The binder, an antibody Fv, covered a mostly helical surface of MraZ, a transcriptional regulator from Chloroflexota. This surface joined a glutamate-rich stretch near the C-terminus to neighbouring helices and loops. All structures and binding effects here were computed, not measured, and may be mistaken.

Target: MFLGEYTHALDLKGRLTIPARFRSELEAGLVVTRGAEPCLVIYPQEEWVALARRAAQMPTASRTARSYTRRLFGGAHEATLDKMGRILVPSFLRDYAGITDEAVVVGLNTYIEVWNPERWRQSLEEDSENLEAILADVARMGV

Starting binder: VH: EVQLQESGPSLVKPSQTLSLTCSVTGDLRRRFRISWIRKFPGNKLEYMGYIKYGDKTSYHPSLKSRISITRDTSKNQYYLQLNSVTTEDTATYYCARGFLEYWGQGTSVTVSS VL: DIVLTQSPATLSVTPGDSVSLSCRASQSVGQNLHWYQQKSHESPRLLIKYATFLMSGIPSRFSGSGSGTDFTLSINSVETEDFGMYFCQQYHKGSVTFGGGTKLEIK

The two are predicted to dock like this:
């Protein structure tokens, strides 16, 4: 379970420090890929395997399924934590998410998002303005 | 899909009040911020202000004394009122949702005697 | 107010050329710089959000770069449908301003 948000620096090589509270669930490996929003997503290896199984069930003739698969798997980068609790984030992923020297690492229960700090602040402002619609959508999903 | 369309008079006389309506259709469950923007002859864009959830408004300082943005939630309509217009208010007026991701088609307004 | 200065005012090019459009902010806006295209008789269309994030449905020949005060919109191999006006816009600290625009026209 990943909870909370943390601001961490990247070093000159693009290594991102993972919050200490998140590291135990990432010890078996992780995958970093592009988010649907202008951010990155980190999946623990187990969660990534489950996602890959669900994606394999989509019809390959579907343009939607091919676009989704290309975006998610084509940009995926497997990584493990180093001894200092860091991962290398490839430059193409940093460019996608606009990440340079700092990132906001956000726990979202089963996965993690990694954001440019200014983009994260704007995203939160947008969400707060749509809160009632968001809660109504969630209620229809049975939450 | 949310869609926006501006409507109102195409000609207004100086010193009168310009009144425009933005009609929002499509996914009506969401209560996005609605902004008003105008484009002058010569292609200059000016952000005029917004209304957001809870009827909270914000206006460009140069317009604050004569602008009003309101809404009618039962009709899903948003209104721009600009008082004491001059020929310098001649422009194409747009409404836009959220953080300007989607714009209406615009409506041309001429202020002339 | 944050002033956005776009240059050049006009670019005359032949389809197939690659171009770069400049936007300079009077003070840092971080990555809160966005690019719009407006063709004749159409509404503005958001191309790039947060300086570099290409919106869904926008051709990959468009790209954005920059942070802080200096920003660039690039079009690789201009197509005939790309001619029109291009505006930058910022959202720093609740302020919203637009650049003066760059007209991309056929040579």
């Amino acid at each position: 379970m990943f909870l909370g948000e943390y601001t961490h620096a990247l070093d000159l090589k693009g290594r991102l420090t993972i919050p200490a509270r998140f590291r135990s669930e990432l010890e078996a490996g992780l995958v970093v890929t592009r988010g649907a929003e202008p951010c990155l997503v980190i999946y623990p290896q187990e969660e990534w395997v489950a996602l890959a199984r669900r994606a394999a069930q989509m019809p390959t003739a579907s343009r939607t399924a091919r676009s989704y698969t290309r975006r998610l798997f084509g940009g995926a980068h497997e990584a493990t934590l180093d001894k200092m609790g860091r991962i290398l984030v490839p430059s193409f992923l940093r460019d996608y998410a606009g990440i340079t020297d700092e990132a906001v690492v956000v726990g979202l229960n089963t996965y993690i998002e990694v954001w440019n700090p200014e983009r994260w602040r704007q995203s939160l402002e947008e969400d707060s303005e749509n809160l009632e619609a968001i809660l109504a959508d969630v209620a229809r999903m049975g939450v | 899909e949310v869609q926006l369309q501006e409507s109102g008079p195409s000609l207004v006389k100086p010193s009168q009040t310009l009144s425009l309506t933005c009609s929002v259709t499509g996914d009506l469950r969401r209560r996005f911020r609605i902004s008003w923007i105008r484009k002058f002859p010569g292609n200059k864009l000016e952000y005029m202000g917004y209304i957001k959830y809870g009827d909270k408004t914000s206006y460009h300082p140069s317009l604050k004394s004569r602008i009003s943005i309101t809404r009618d939630t039962s009709k899903n309509q948003y209104y721009l009122q600009l008082n004491s217009v001059t020929t310098e208010d001649t422009a194409t007026y747009y409404c836009a949702r959220g953080f300007l991701e989607y714009w209406g088609q615009g409506t041309s307004v001429t202020v002339s005697s | 107010d944050i002033v956005l200065t776009q240059s050049p005012a006009t670019l005359s090019v032949t389809p197939g050329d690659s171009v770069s459009l400049s936007c300079r902010a009077s003070q840092s806006v971080g990555q809160n710089l966005h690019w719009y295209q407006q063709k004749s008789h159409e509404s503005p269309r958001l191309l790039i959000k947060y300086a570099t994030f290409l919106m869904s449905g926008i051709p990959s020949r468009f790209s954005g770069s920059g942070s802080g005060t200096d920003f660039t919109l690039s079009i690789n191999s201009v197509e005939t449908e790309d001619f029109g006006m291009y505006f930058c816009q910022q959202y720093h600290k609740g302020s919203v301003t637009f650049g003066g625009g760059t007209k991309l026209e056929i040579k």

Numbering runs sequentially along each chain. Binder residues are labelled heavy or light, and unlabelled residues belong to the target. Each design was made from, and compared with, the best so far, called the parent.

## Design 1

Heavy R33Y changed a CDR-H1 arginine salt-bridged to Glu129. Light Y50W changed a CDR-L2 tyrosine lying against Pro38, Arg119 and Gln122. Predicted affinity following these mutations turned out far lower. No reliable pose emerged to explain why, and the starting binder remained the parent.

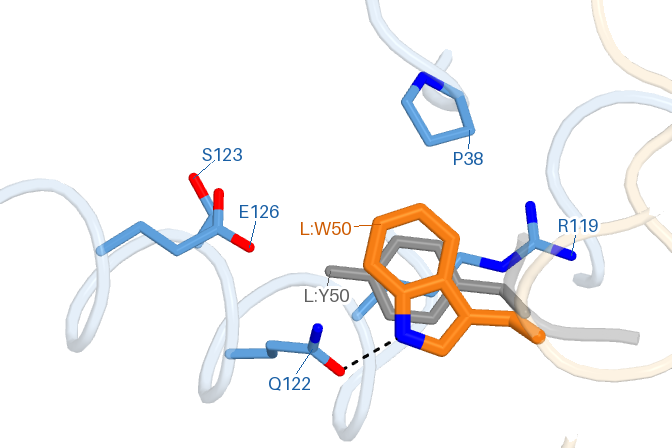
Light Y50W near Pro38, Arg119 and Gln122, with the old side chain gray, the new one orange and target residues blue. Only one of the repeated predictions is pictured each time, with dashes for its possible hydrogen bonds; the discussion ignores those that don't recur across predictions.

## Design 2

Heavy F99R replaced a CDR-H3 ring resting on Glu125, Glu126 and Glu129, while light T52I removed a hydroxyl bonded to Arg119. Once both were made, the predicted interaction was severely undermined. The binder could not be placed with confidence, although arginine complements glutamate in charge. Both were discarded.

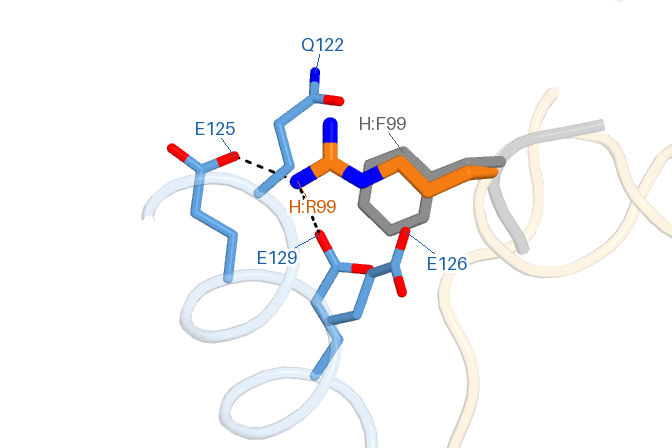
Heavy F99R near Glu125, Glu126 and Glu129.

## Design 3

Heavy Y53L changed a CDR-H2 tyrosine touching Glu132, and light Y91D a CDR-L3 tyrosine with no steady contact. With these, the binder was expected to bind more tightly, and it became the parent.

The pose shifted. Heavy Leu53 lay against Ser128 and Glu129, light Asp91 grazed Gln122, and light Tyr50 gained a hydrogen bond to Gln122. Heavy Arg33 and heavy Lys52 lost their salt bridges to Glu129, the lysine pairing with Glu125 instead. Smaller side chains may have allowed a better seating.

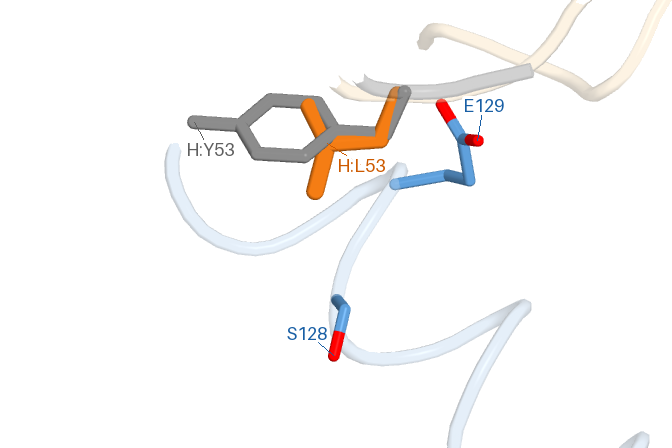
Heavy Y53L near Ser128 and Glu129, with the old binder laid onto the new pose.

## Design 4

Heavy L28P altered a CDR-H1 residue without steady contact. Light Q31T shortened a CDR-L1 glutamine hydrogen-bonded to Arg119 and the backbones of Asp95 and Gly98. This variant had higher predicted affinity than the parent and replaced it.

Light Thr31 kept only the Arg119 bond, and heavy Pro28 made no lasting contact, so contacts did not explain the gain. Proline may have stiffened the loop.

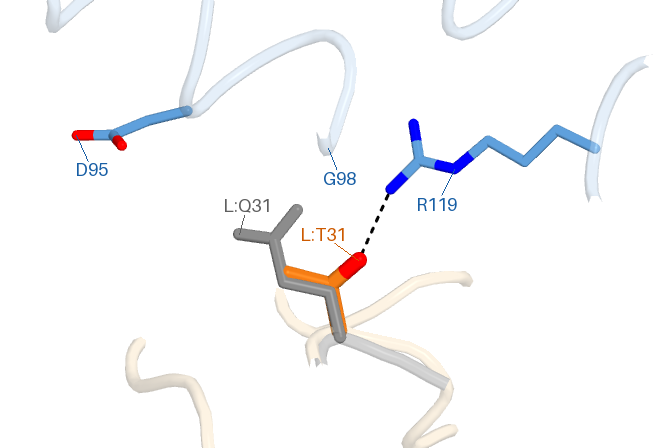
Light Q31T near Asp95, Gly98 and Arg119.

## Design 5

Heavy E101S removed a CDR-H3 negative charge close to Glu126. Light T52N changed a threonine that by now had no steady contact. The predicted effect on affinity was beneficial, and both were carried forward.

Heavy Ser101 stayed clear of the target, light Asn52 brushed Asp95 and Tyr96, and heavy Arg33 gained a backbone hydrogen bond to Glu129. Relief of charge repulsion was a likely reason, though neither mutation was tested alone.

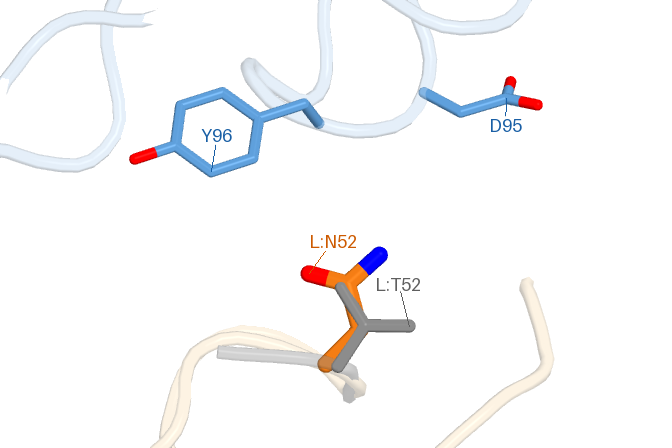
Light T52N near Asp95 and Tyr96.

## Design 6

Heavy L53N replaced the leucine on Ser128, and light F53K a CDR-L2 ring lying on Glu37, Pro38 and Tyr96. Swapping these in gave a weaker predicted binder, and the parent was kept.

Heavy Asn53 only skimmed the helix. Light Lys53 hydrogen-bonded to the Tyr96 backbone but lost Glu37 despite its opposite charge. Reduced packing at either site could have been responsible.

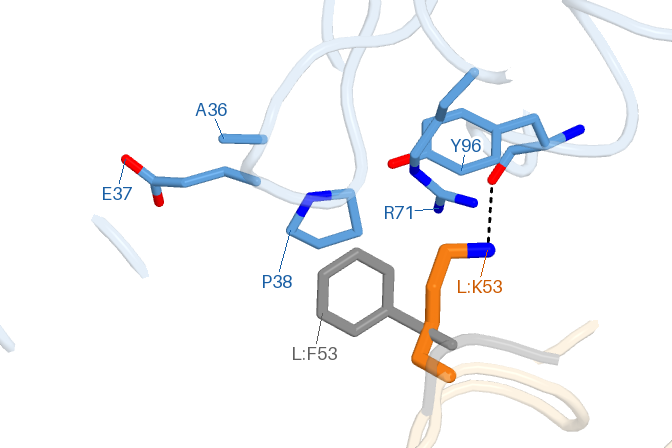
Light F53K near Glu37, Pro38 and Tyr96.

## Design 7

Light N52S shortened the asparagine brushing Asp95 and Tyr96, while light F53W enlarged the ring on Glu37, Pro38 and Tyr96. Modelled affinity following these mutations was about unchanged, so the parent stayed.

Light Trp53 kept the same partners, and light Ser52 had none. The patch apparently accepted a larger ring, and the asparagine's contacts seemed dispensable.

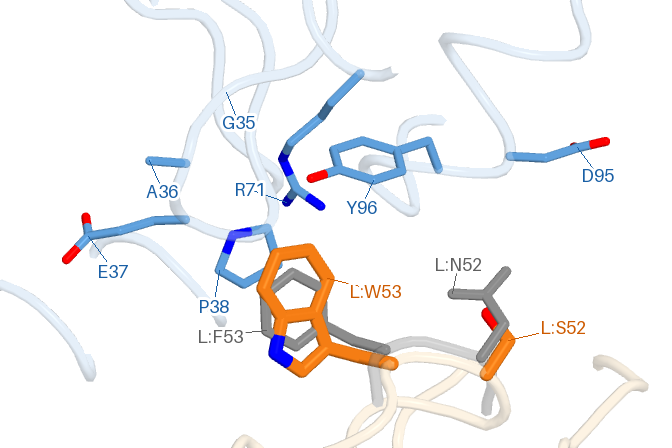
Light F53W and light N52S near Glu37, Pro38, Asp95 and Tyr96.

## Design 8

Heavy R30S changed a CDR-H1 arginine that bonded to Asn130 and touched Ala133. Light Y50I replaced the tyrosine covering Pro38 and Arg119 and bonded to Gln122. Once both were made, the modelled interaction was weakened, and neither was kept.

Heavy Ser30 held Asn130 but lost Ala133. Light Ile50 kept Pro38 and Arg119 but lost Gln122, and light Phe53 slipped off Glu37. The smaller residues probably covered the surface less well.

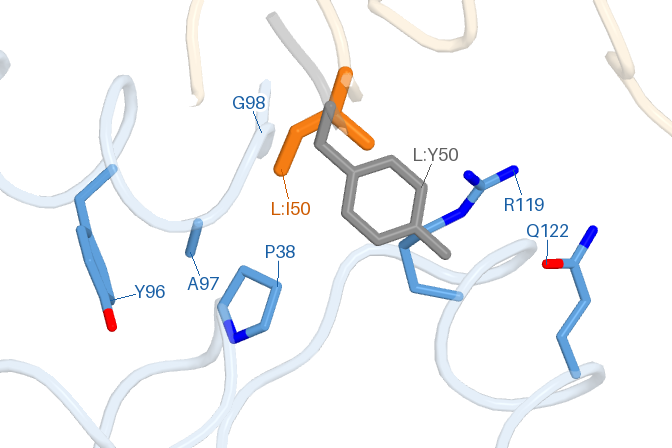
Light Y50I near Pro38, Arg119 and Gln122.

## Design 9

Heavy L53R replaced the leucine on Ser128, and light Y50W the tyrosine contacting Pro38, Arg119 and Gln122. With these, the binder was expected to bind about as tightly as the parent, which was retained.

Heavy Arg53 both packed against and hydrogen-bonded to Ser128. Light Trp50 covered Pro38 and Arg119 without bonding to Gln122, suggesting that the ring mattered more than the hydroxyl. This cast suspicion on heavy R33Y in design 1, although the parent differed.

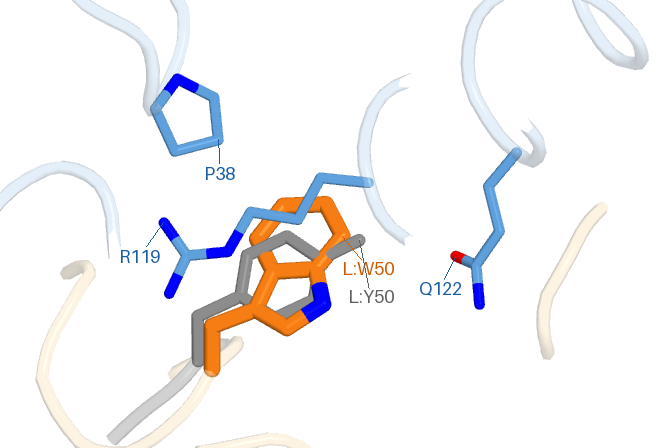
Light Y50W near Pro38, Arg119 and Gln122.

## Design 10

Heavy F32S removed a ring grazing Glu129 and Asn130. Heavy R33N replaced an arginine now salt-bridged to Glu125 and bonded through its backbone to Glu129. This variant had far lower predicted affinity than the parent and was dropped.

Heavy Ser32 had no steady contact, and heavy Asn33 merely leaned on Glu129. The lost salt bridge was a plausible cause, though the ring may also have supported the loop.

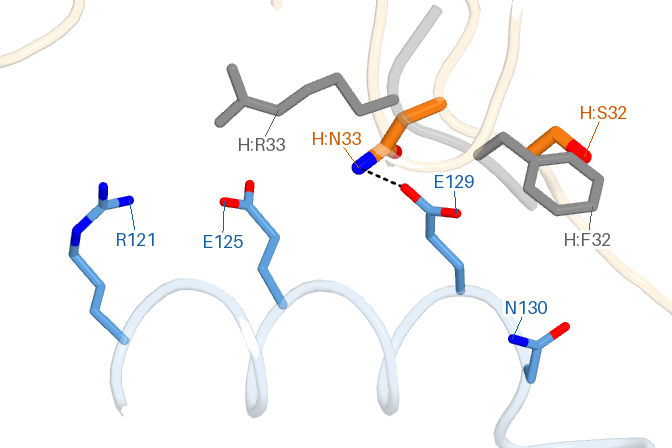
Heavy R33N and heavy F32S near Glu125, Glu129 and Asn130.

## Design 11

Light Y50R replaced the ring on Pro38 and Arg119, and light N52K the asparagine beside Asp95 and Tyr96. The predicted effect on affinity was strongly detrimental, and the parent stood. No dependable pose was found, but added positive charge near Arg119 may have been repelled.

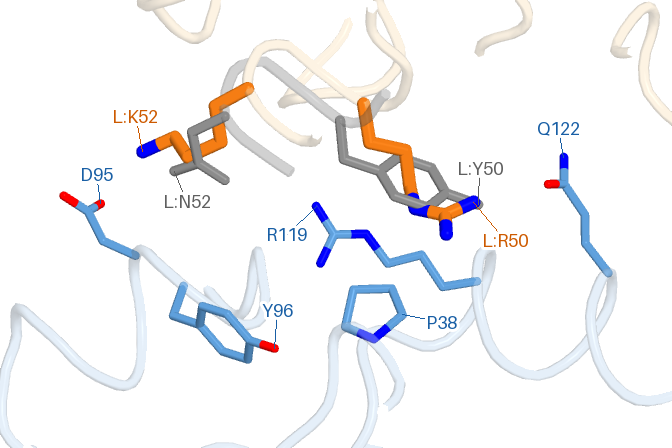
Light Y50R and light N52K near Pro38, Asp95, Tyr96 and Arg119.

## Design 12

Light F53H changed the ring on Glu37, Pro38 and Tyr96, and light D91L the aspartate grazing Gln122. Swapping these in left a weaker predicted binder, which was set aside.

Light Leu91 still grazed Gln122. Light His53 hydrogen-bonded to Arg119 and the Tyr96 backbone but, like lysine earlier, lost Glu37. Polar bonds seemed a poor substitute for a broad hydrophobic ring.

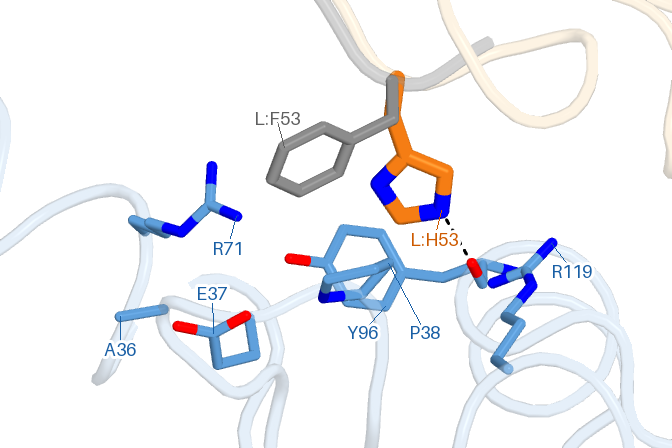
Light F53H near Glu37, Pro38, Tyr96 and Arg119.

## Design 13

Heavy R33H replaced the arginine paired with Glu125, and heavy F99N the ring now spanning Gln122, Glu125 and Glu126. Computed affinity following these mutations was far lower, and both were rejected.

Heavy His33 bonded to Glu129 and heavy Asn99 to Glu126, but neither held Glu125. These hydrogen bonds apparently could not replace a salt bridge and a wide packing surface.

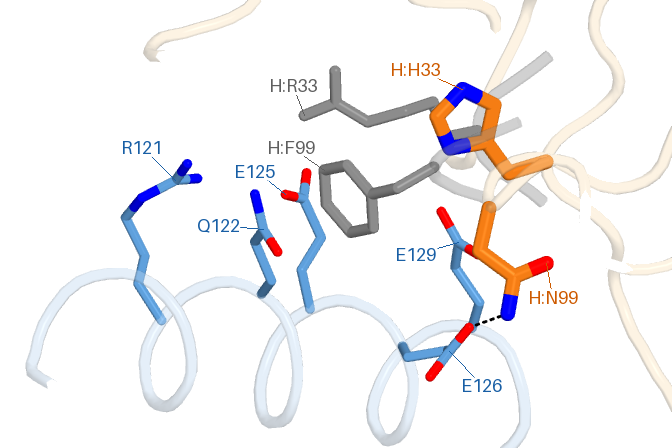
Heavy R33H and heavy F99N near Gln122, Glu125, Glu126 and Glu129.

## Design 14

Heavy F32L changed the ring grazing Glu129 and Asn130, and heavy K52R the CDR-H2 lysine paired with Glu125. Once both were made, the predicted interaction was undermined, so the parent was kept.

Heavy Leu32 only brushed Glu129, heavy Arg52 lacked the salt bridge, and heavy Arg30 lost Asn130. Even these conservative changes may have unsettled the fit along the helix.

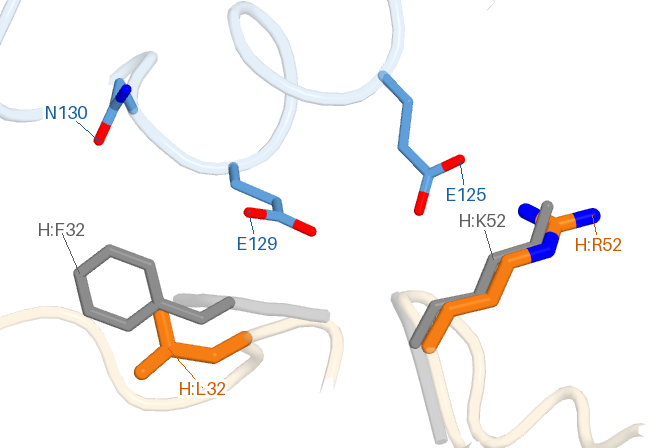
Heavy K52R and heavy F32L near Glu125, Glu129 and Asn130.

## Design 15

Heavy F99N removed the ring across Gln122, Glu125 and Glu126, while light D91N neutralised the aspartate near Gln122. With these, the binder was expected to bind less tightly, and neither was adopted.

Heavy Asn99 scarcely reached Glu126, and light Asn91 skimmed Glu118 and Gln122. New light-chain hydrogen bonds to Glu118 apparently did not offset the lost packing. The decline was milder than in design 13, again implicating heavy R33H there.

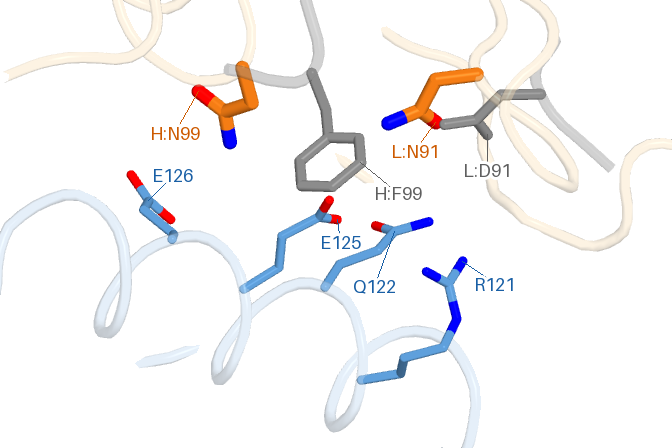
Heavy F99N and light D91N near Gln122, Glu125 and Glu126.

## Design 16

Light Y50D replaced the tyrosine on Pro38, Arg119 and Gln122, and light N52R the asparagine beside Asp95 and Tyr96. This variant's predicted affinity fell far below that of the parent, which stayed.

Light Asp50 formed a salt bridge with Arg119, and light Arg52 another with Asp95, but contacts with Pro38 and Gln122 disappeared. Exposed charge pairs compete with water and probably repaid little of the ring's loss.

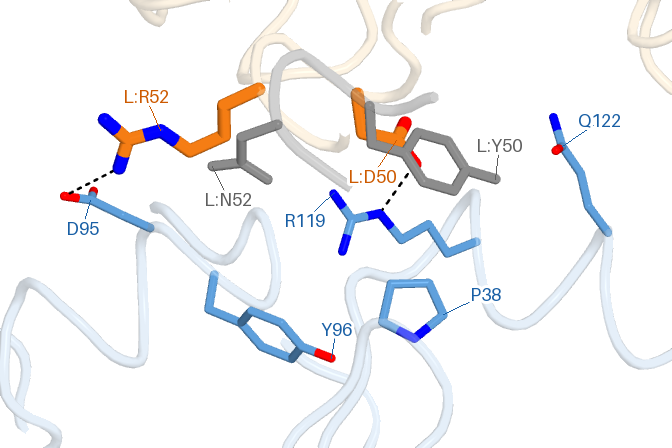
Light Y50D and light N52R near Pro38, Asp95, Arg119 and Gln122.

## Design 17

Heavy R33H and heavy K52R changed both residues salt-bridged to Glu125. The predicted effect on affinity was sharply detrimental, and the pair was discarded.

Heavy Arg52 kept its bridge this time, while heavy His33 only grazed Glu125 and Glu129. Short and mostly neutral, histidine was probably a poor stand-in for arginine.

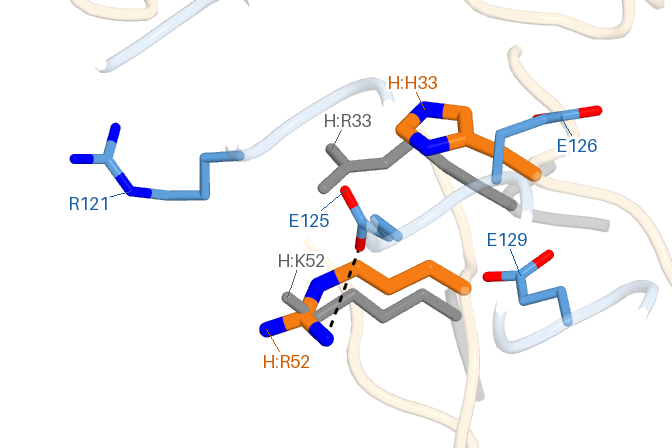
Heavy R33H and heavy K52R near Glu125 and Glu129.

## The final binder

Design 5 was the best overall, carrying heavy L28P, Y53L and E101S with light Q31T, T52N and Y91D. Its predicted binding was far better than that of the starting binder, and its interface was modelled with moderate confidence.

Final binder: VH: EVQLQESGPSLVKPSQTLSLTCSVTGDPRRRFRISWIRKFPGNKLEYMGYIKLGDKTSYHPSLKSRISITRDTSKNQYYLQLNSVTTEDTATYYCARGFLSYWGQGTSVTVSS VL: DIVLTQSPATLSVTPGDSVSLSCRASQSVGTNLHWYQQKSHESPRLLIKYANFLMSGIPSRFSGSGSGTDFTLSINSVETEDFGMYFCQQDHKGSVTFGGGTKLEIK

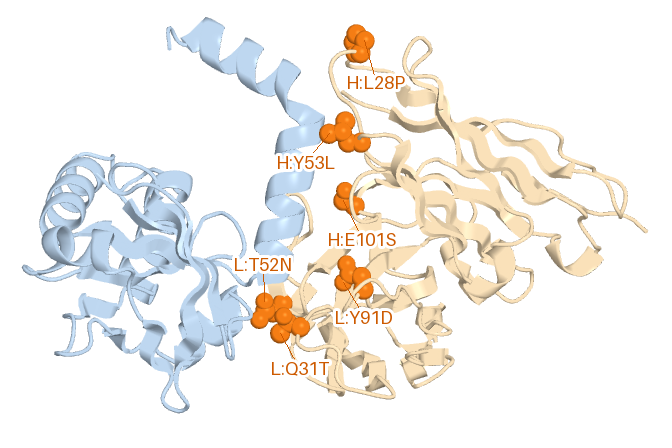
The whole final complex, with the target pale blue, the binder pale orange and side chains that differ from the start as orange spheres.

Mutations came in pairs, so individual preferences remained inferences. On the acidic helix, the predictions favored heavy Arg33 and heavy Lys52 facing Glu125, and every design lacking that arginine fared far worse. They also favored heavy Phe99 across Gln122, Glu125 and Glu126, leucine or arginine at heavy 53 against Ser128, and neutral serine at heavy 101. Heavy Arg30 added contacts with Asn130 and Ala133.

On the adjoining patch, they favored large aromatic rings: tyrosine or tryptophan at light 50 over Pro38 and Arg119, and phenylalanine or tryptophan at light 53 over Glu37, Pro38 and Tyr96. Light Thr31 supplied a hydrogen bond to Arg119. The changes to avoid were negative charge near Glu126, long basic side chains at light 52, and trading the packing rings for polar or charged residues, even where new hydrogen bonds or salt bridges formed.